Design review: a minibinder against a bacterial acyl-CoA thioester hydrolase

The starting design is a 73-residue minibinder with three helices and a short strand, set against a bacterial acyl-CoA thioester hydrolase. All structures and binding effects described here are computed predictions rather than laboratory measurements.

Target sequence: MGESRFPVYYEDTDLSGFVYHANYLKYFERAREQIIGISFLKSLWDQGVHFVVSECQLKYRFPAKHGDEIIVRTQVSYSQSPALYCQQIAYVNTGKQEQTVVEGQITLVTLNAKHKPIRLPESVIQAFQAH

Starting binder sequence: GEEILAALAAFFSSRFEITLRASDSGAWAQFDRLSALNQALKRAKRSGDDELFDQLARQHLQAHAEFRRRQNQ

Here is the predicted structure of the unmutated complex.
């Protein structure tokens, strides 16, 4: 399970200072890239391998606001398929306890340069297991 | 004005669920439009253009309500 932390800036929010609901997808994507490594992702792209989101399910539980720190915890599962299943949950601290903000289930599909699904590379599995 | 801002805050503080699939480009377009409207609202507020702000705020509330209804179907 990987952990990533993001400050909430005003640009991330609506006019009332709550994190705009679409912005959580950006936090989740950045968290995934922190775990797998941007340089590694670039090398995959150079080999014609990349990921697209095939589905995401988001459950909004509690609003985070300007000045909060978002904590994203990422858990990844996979099988003998092109799919990578990411469970990503965002939290904020309210004093001495963590408050669940958004629960996300994000399905990624591995594609080649011809936009065809390919099996998830072993090197990607190893990158997520190292965290 | 203040009523529109209060309605926006109520929408964003409420519990809800969404599902977005690559096969449903319409839902993704609605989702992307909500983000664009949010940014346009913030720019209109900064510029002091009250008429544009009120127009965009009403559009944003309507778009959000339409998106949430689509998600509940």
């Amino acid at each position: 399970m990987g952990e990533s932390r993001f400050p909430v800036y005003y640009e991330d929010t609506d006019l009332s200072g709550f994190v705009y609901h679409a912005n959580y997808l950006k936090y989740f994507e950045r968290a995934r890239e922190q775990i797998i490594g941007i340089s590694f992702l670039k090398s995959l792209w150079d080999q014609g391998v990349h990921f697209v989101v095939s589905e995401c399910q988001l459950k909004y539980r509690f609003p985070a606001k300007h000045g909060d720190e978002i904590i994203v915890r990422t858990q990844v599962s996979y099988s003998q398929s092109p799919a990578l299943y990411c469970q990503q949950i965002a939290y904020v601290n309210t004093g001495k306890q963590e408050q669940t903000v958004v629960e996300g289930q994000i399905t990624l599909v591995t594609l080649n340069a011809k936009h065809k699904p390919i099996r998830l590379p072993e090197s990607v599995i190893q990158a997520f297991q190292a965290h | 004005g203040e009523e529109i801002l209060a309605a926006l805050a109520a929408f964003f503080s409420s519990r809800f669920e969404i599902t977005l699939r690559a096969s449903d480009s319409g839902a993704w377009a609605q989702f992307d439009r909500l983000s664009a409207l949010n940014q346009a609202l913030k720019r209109a507020k900064r510029s002091g253009d009250d008429e544009l702000f009120d127009q965009l705020a009403r559009q944003h509330l309507q778009a959000h309500a339409e998106f949430r209804r689509r998600q509940n179907q």

Residues belong to the binder unless marked as the target's. The binder's strand and flanking loops run along a target strand, with backbone hydrogen bonds from F16, I18, L20 and A22 to target Y60, L58, C56 and S54, respectively. On the second helix, W28 and F31 cover the area around target L25, while N38 and K42 bond to the backbone of the target's Y10 to T13 stretch. All three helices contribute side chains around L15, in a target loop.

The first candidate carries L8→Q in the first helix and L41→V in the second. L8 has no steady target contact, and L41 rests on target L15. Predicted affinity is higher, making this the incumbent, the best design so far and the basis for the next comparison. Q8 and V41 both touch target L15, so the gain may come from a better fit around that leucine.

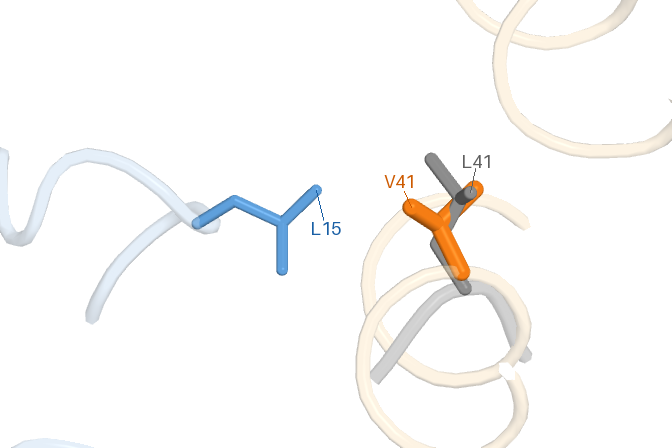
L41→V beside target L15, with the old side chain gray, the new one orange and the target blue. In every panel, a dashed line is a polar contact in that particular model; some don't hold up in repeat predictions, and the text doesn't count them.

Next come F12→N, where the ring lies against target H21, and R21→K, where the arginine forms a salt bridge with target E55. The modelled interaction is about the same, and the incumbent stays. N12 hydrogen-bonds to target D14 and H21, while K21 touches target E55 without the bridge. Gains and losses may cancel, or both may be minor.

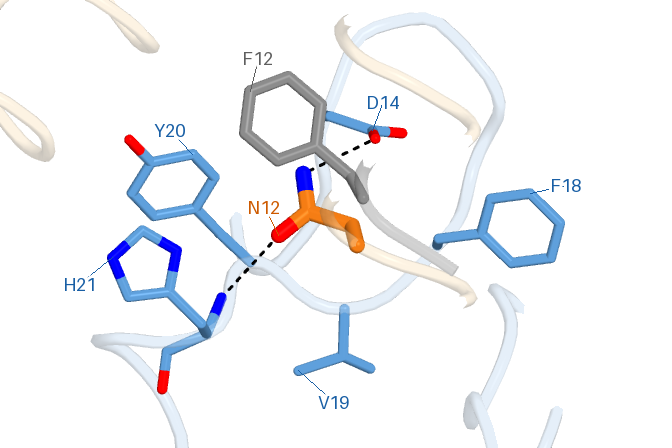
F12→N among target D14, F18, Y20 and H21.

F16→L changes a loop residue lying on target H21 and Y60, and K45→Y changes a second-helix contact with target L15. The pair is predicted to be harmless but no improvement, and is not kept. L16 retains only the backbone bond to target Y60, and Y45 still meets target L15. The aromatic ring at position 16 appears dispensable.

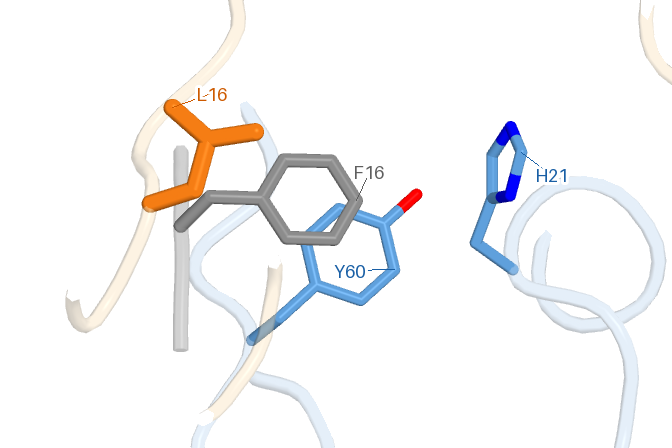
F16→L beside target H21 and Y60.

L5→V and H60→Y alter a first-helix contact with target L15 and a third-helix hydrogen bond to target Y20. The modelled interaction gets stronger, and both substitutions are carried forward. V5 touches target L15 and S16, whereas the binder's Y60 only grazes target Y20 and H21. I4 now reaches target L15, and Q8 bonds to that residue's backbone, suggesting that the first helix settles better against the loop.

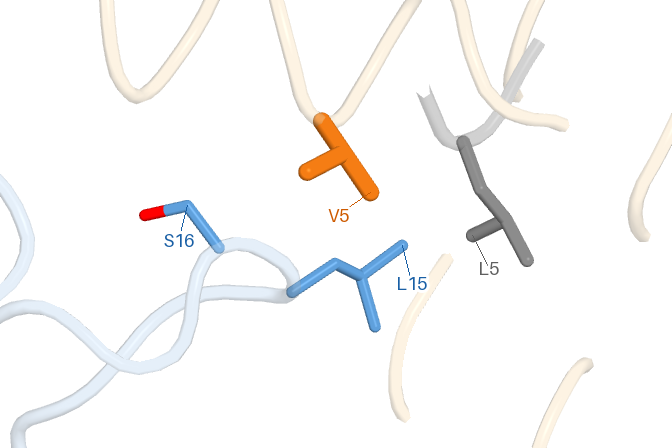
L5→V near target L15 and S16, with the old binder laid onto the new pose.

F16→M and I18→P involve residues that make backbone bonds to target Y60 and L58, respectively; I18 also leans on both. The pair is predicted to be very harmful and is dropped. No reliable binding pose emerges. Proline is the likelier cause, since it lacks the amide hydrogen used in strand pairing, though it is not tested alone.

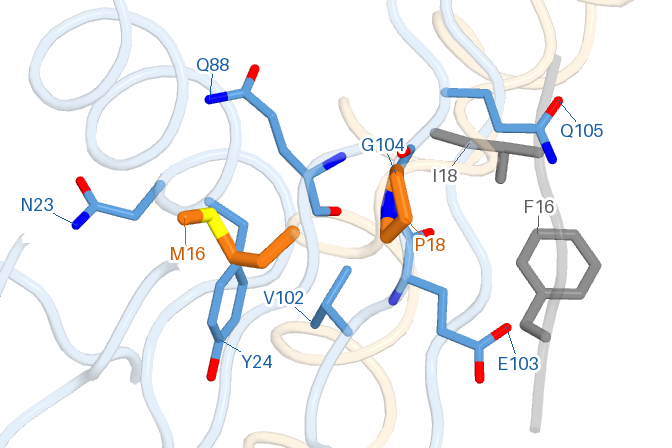
F16→M and I18→P, with the variant laid onto the earlier design's pose and target N23, Y24, Q88 and V102 to Q105 drawn.

On the strand, E17→D and R21→L replace the salt-bridge partners of target R61 and E55. Predicted affinity is much lower, so the incumbent stands. D17 still touches target K59 and bonds to the backbone of target Y60, and L21 stays against target E55, but both bridges are gone. Aspartate's low preference for strands may compound that loss.

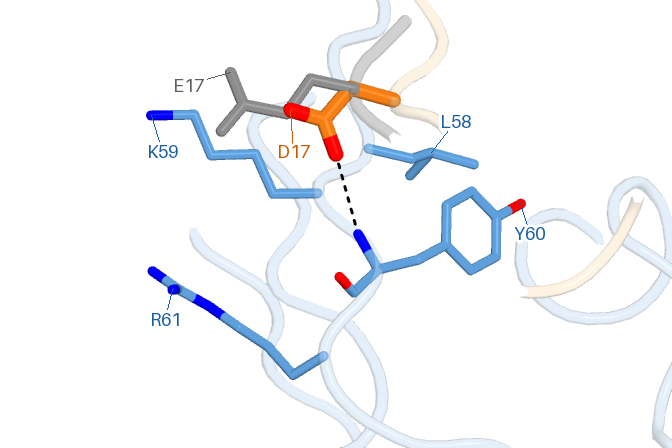
E17→D alongside target L58, K59, Y60 and R61.

Another candidate combines F12→H with E17→T. In the incumbent, F12 sits among target Y24, Y60, F62 and P63, and E17 touches target K59 while pairing with target R61. Predicted affinity is essentially unchanged, and neither is adopted. H12 bonds to target D14 and contacts target F18 and P63; T17 lies on target Q57 and K59. The salt bridge seems expendable here, perhaps because threonine suits a strand.

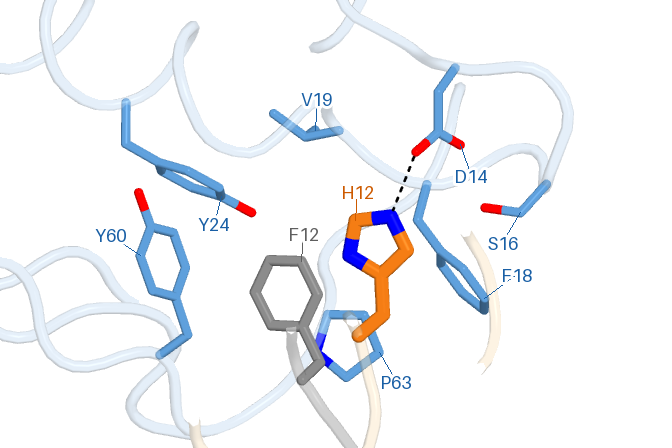
F12→H amid target D14, F18, Y24, Y60 and P63.

F31→V shrinks a side chain covering target H21, A22 and L25, while R46→M changes one with no steady target contact. The modelled interaction gets much weaker, and the candidate is set aside. V31 makes a backbone hydrogen bond to target Y20 but loses the ring's packing, and M46 remains off the interface. Valine is probably too short to cover this patch.

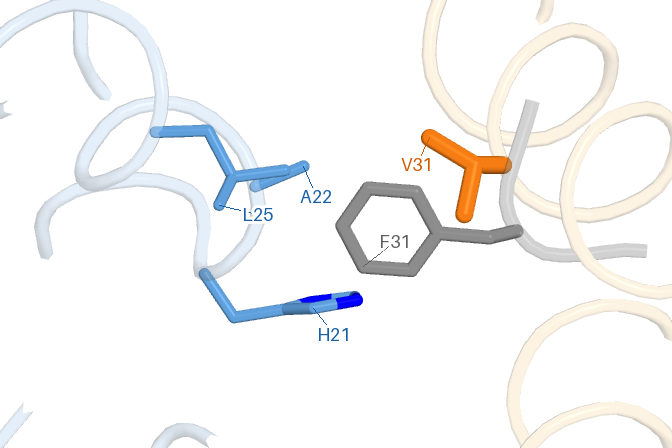
F31→V facing target H21, A22 and L25.

E17→D returns with V41→L, changing the residue beside target K59 and R61 and restoring the original leucine at target L15. Together they are predicted to be very harmful and are discarded. The pose shifts: D17 again lacks the salt bridge, L41 only brushes target L15, and I4 and V5 lose hold of it. Aspartate is suspect after two large losses, but the longer leucine could also displace the binder.

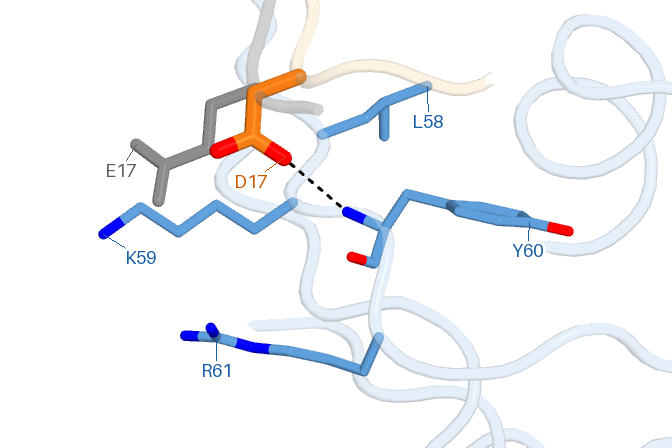
E17→D next to target K59, Y60 and R61.

V5→L enlarges a contact with target L15 and S16, and L34→F changes a second-helix residue whose backbone bonds to target Y20. Predicted affinity is far lower, and the incumbent remains. L5 keeps the same neighbors, and F34 lies against target Y20 and H21. The contacts do not explain so large a drop.

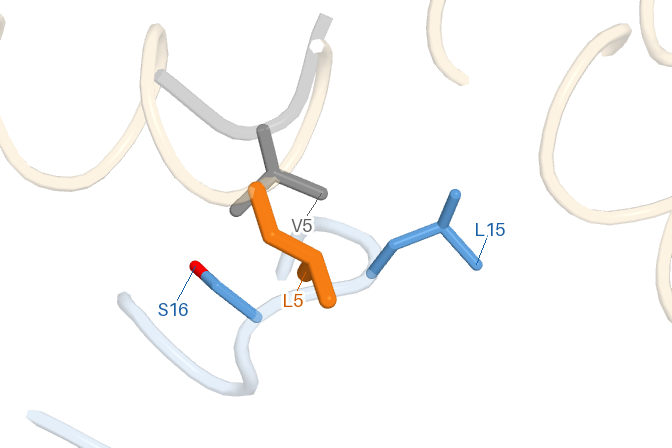
V5→L beside target L15 and S16.

R21→Y replaces the salt-bridge partner of target E55, and N38→K replaces a residue resting on target Y20. This pair is rejected, as the modelled interaction gets much weaker. Y21 touches target E55 without a bridge, while K38 gains one with target D14 and a hydrogen bond to target H21. L34 and S35 lose their backbone bonds to target Y20, so accommodating lysine may unseat the second helix.

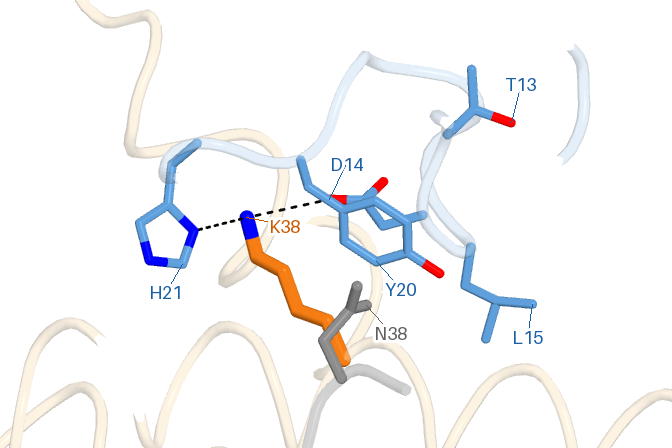
N38→K among target T13, D14, Y20 and H21.

F12→N is tried with F16→P. F12 lies among target Y24, Y60, F62 and P63, and F16 makes a backbone bond to target Y60. The combination is predicted to be helpful and becomes the incumbent. N12 hydrogen-bonds to target D14 and S16 and touches target F18. P16 keeps the backbone bond and also nestles against target Y60, while N38 and Q39 gain bonds to the target backbone. Proline may stiffen the binder's loop while asparagine satisfies the target's polar groups. F12→N brought no gain in an earlier pairing, so its value may depend on context.

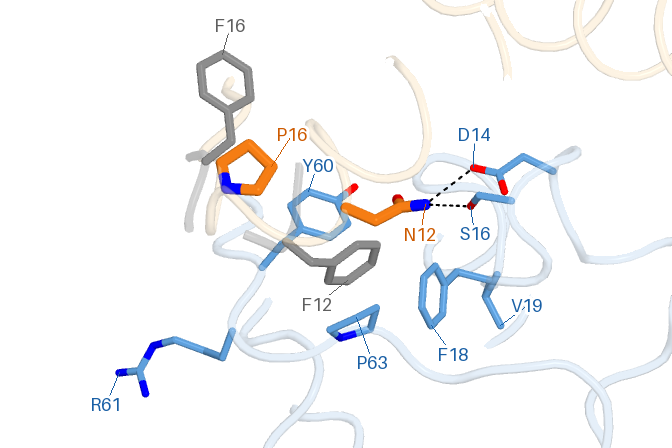
F12→N and F16→P with target D14, S16, F18 and Y60.

I4→L and V41→R both change side chains touching target L15. Predicted affinity is much lower, and neither is retained. L4 has no steady contact, R41 scarcely reaches target L15, and Q8 loses its bond to that residue's backbone. A long, charged side chain is probably a poor match for this nonpolar spot, though the loss at position 4 may also count.

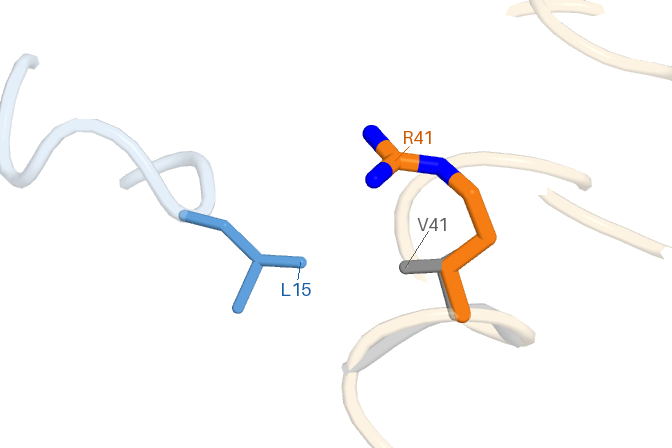
V41→R beside target L15.

Q39→K alters a residue bonded to the backbone of target E11, and Y60→P removes the binder tyrosine now resting on target Y20. The modelled interaction is far weaker, leaving the incumbent in place. The binder cannot be positioned with confidence. Proline within the third helix plausibly disrupts the fold, although a contribution from lysine cannot be excluded.

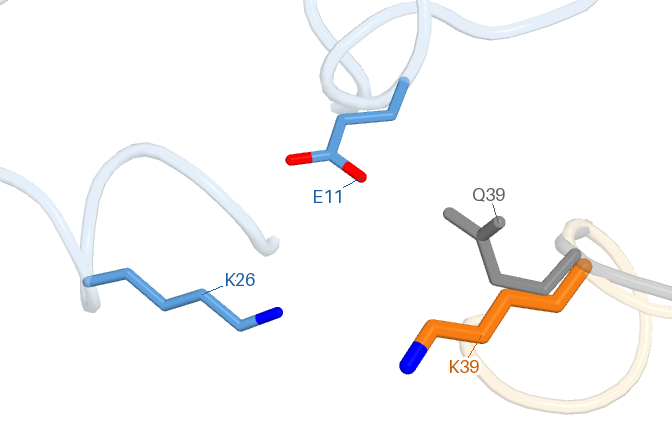
Q39→K with target E11 and K26.

With R15→G and K45→H, the outgoing residues lie against target R61 and skim target L15, respectively. The substitutions are predicted to be harmful and are left behind. H45 contacts target L15, but G15 hardly meets target Y60, and P16 loses both its backbone bond and its packing there. Glycine may make the loop leading into the strand too flexible.

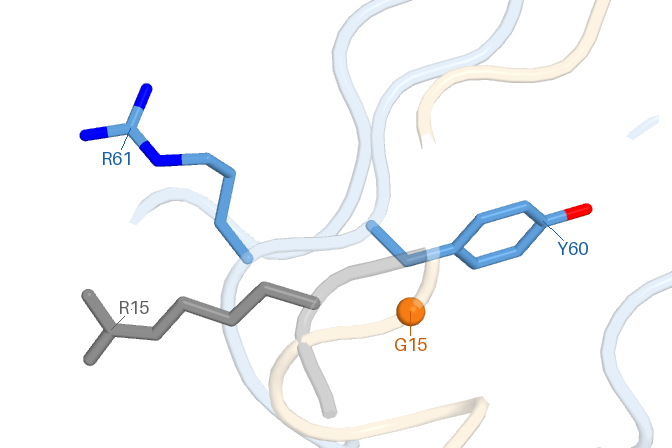
R15→G near target Y60 and R61.

R21→Y and F31→Y put tyrosines in place of the salt bridge to target E55 and the ring on target A22 and L25. Predicted affinity is lower, so the incumbent holds. Y21 touches target E55 without pairing charges, while Y31 keeps the ring's contacts and adds target H21. The lost bridge or the cost of burying a hydroxyl could be responsible, though the earlier K21 candidate lost that bridge without a net penalty.

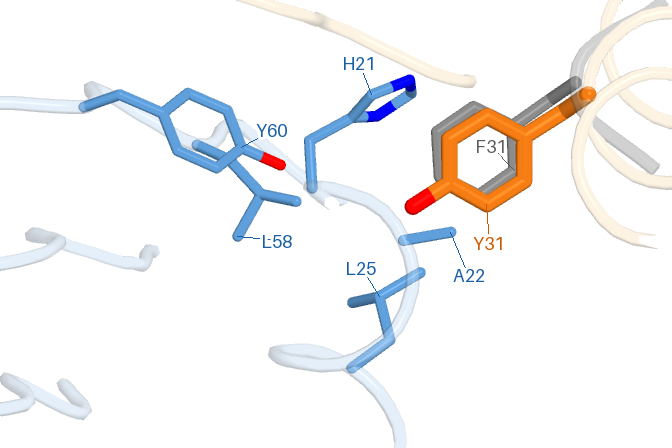
F31→Y facing target H21, A22 and L25.

A22→V changes the residue that touches and backbone-pairs with target S54, and F31→I replaces the ring over target A22 and L25. The modelled interaction gets much weaker, and both are dropped. V22 has no steady contact, I31 only grazes target Y20 and A22, and W28 comes off target L25. These branched side chains seem to fit poorly where the strand's end and the second helix meet the target.

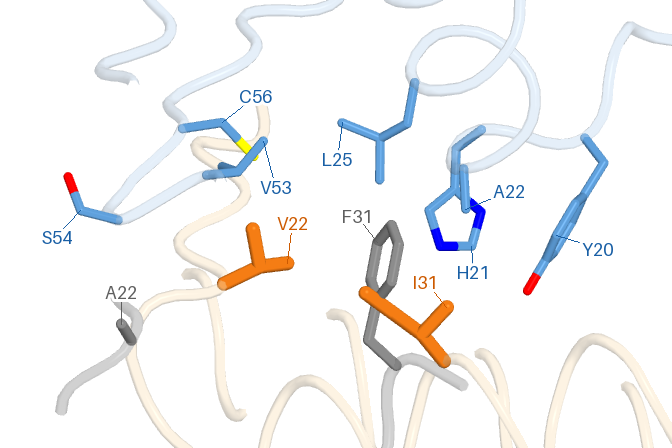
F31→I and A22→V with target Y20, A22, L25 and S54.

F31→A removes the ring from target A22 and L25, while L34→F adds one where the backbone bonds to target Y20. Predicted to be very harmful, the pair is not taken up. It yields no dependable pose. Both positions figure in earlier losses, and a ring at 34 apparently cannot stand in for one at 31.

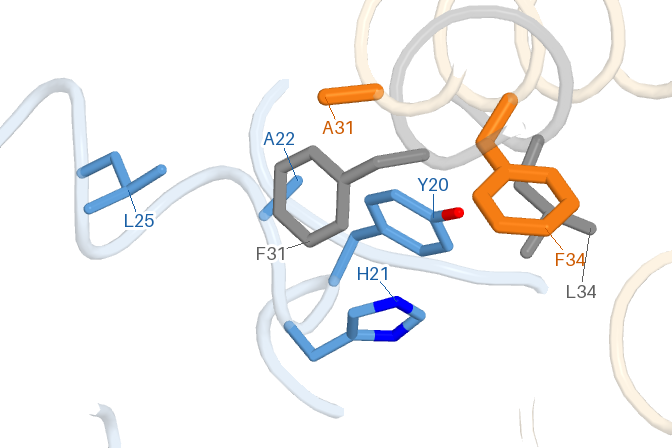
F31→A and L34→F near target Y20, H21, A22 and L25, with the variant laid onto the earlier design's pose.

P16→A replaces the proline against target Y60, and W28→K replaces the tryptophan spanning target L25, V53 and C56. Predicted affinity is lower, and the incumbent is unchanged. A16 keeps only its backbone bond, and K28 makes no steady target contact. Uncovering the nonpolar patch is a likely cost, possibly alongside a looser loop.

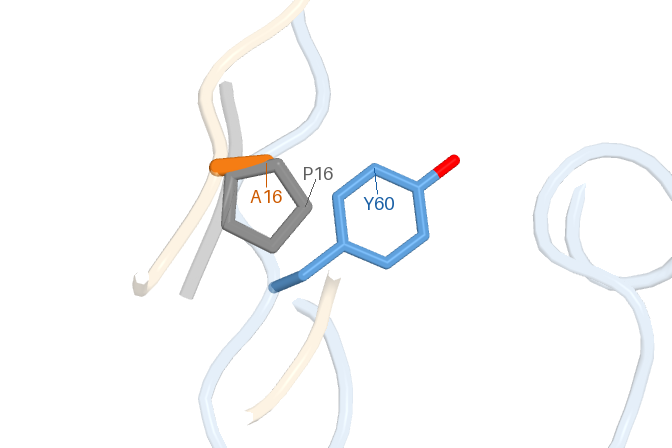
P16→A beside target Y60.

The best design overall carries L5→V, L8→Q, F12→N, F16→P, L41→V and H60→Y. Its predicted affinity is much higher than the starting design's, and its interface is modelled with confidence.

Final binder sequence: GEEIVAAQAAFNSSRPEITLRASDSGAWAQFDRLSALNQAVKRAKRSGDDELFDQLARQYLQAHAEFRRRQNQ

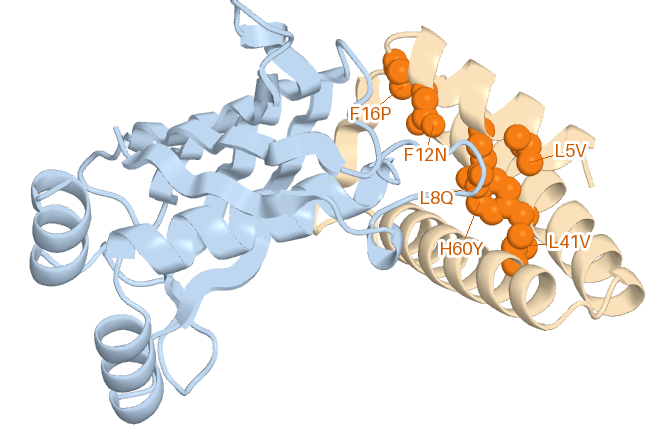
The final complex, with the target pale blue, the binder pale orange and side chains that differ from the start as orange spheres.

Because substitutions come in pairs throughout, preferences at single positions are inferences. The predictions favor unbroken backbone pairing from binder positions 16, 18, 20 and 22 to target Y60, L58, C56 and S54. Proline suits loop position 16, glutamate or threonine fits 17, and a small alanine fits 22. At 21, a positive side chain facing target E55 fares best.

On the second helix, the predictions favor large aromatics, W28 and F31, over the nonpolar patch around target L25. They also favor keeping L34 near target Y20, with polar N38, Q39 and K42 bonding to the target backbone. Target L15 is best enclosed by compact nonpolar side chains, I4, V5 and V41, while Q8 and N12 supply hydrogen bonds to the target's D14 to S16 loop.

The changes to avoid, on these predictions, are proline at 18 in the strand or 60 in the third helix, glycine at 15, aspartate at 17, loss of the rings at 28 or 31, and bulkier side chains at 22, 34, 38 or 41.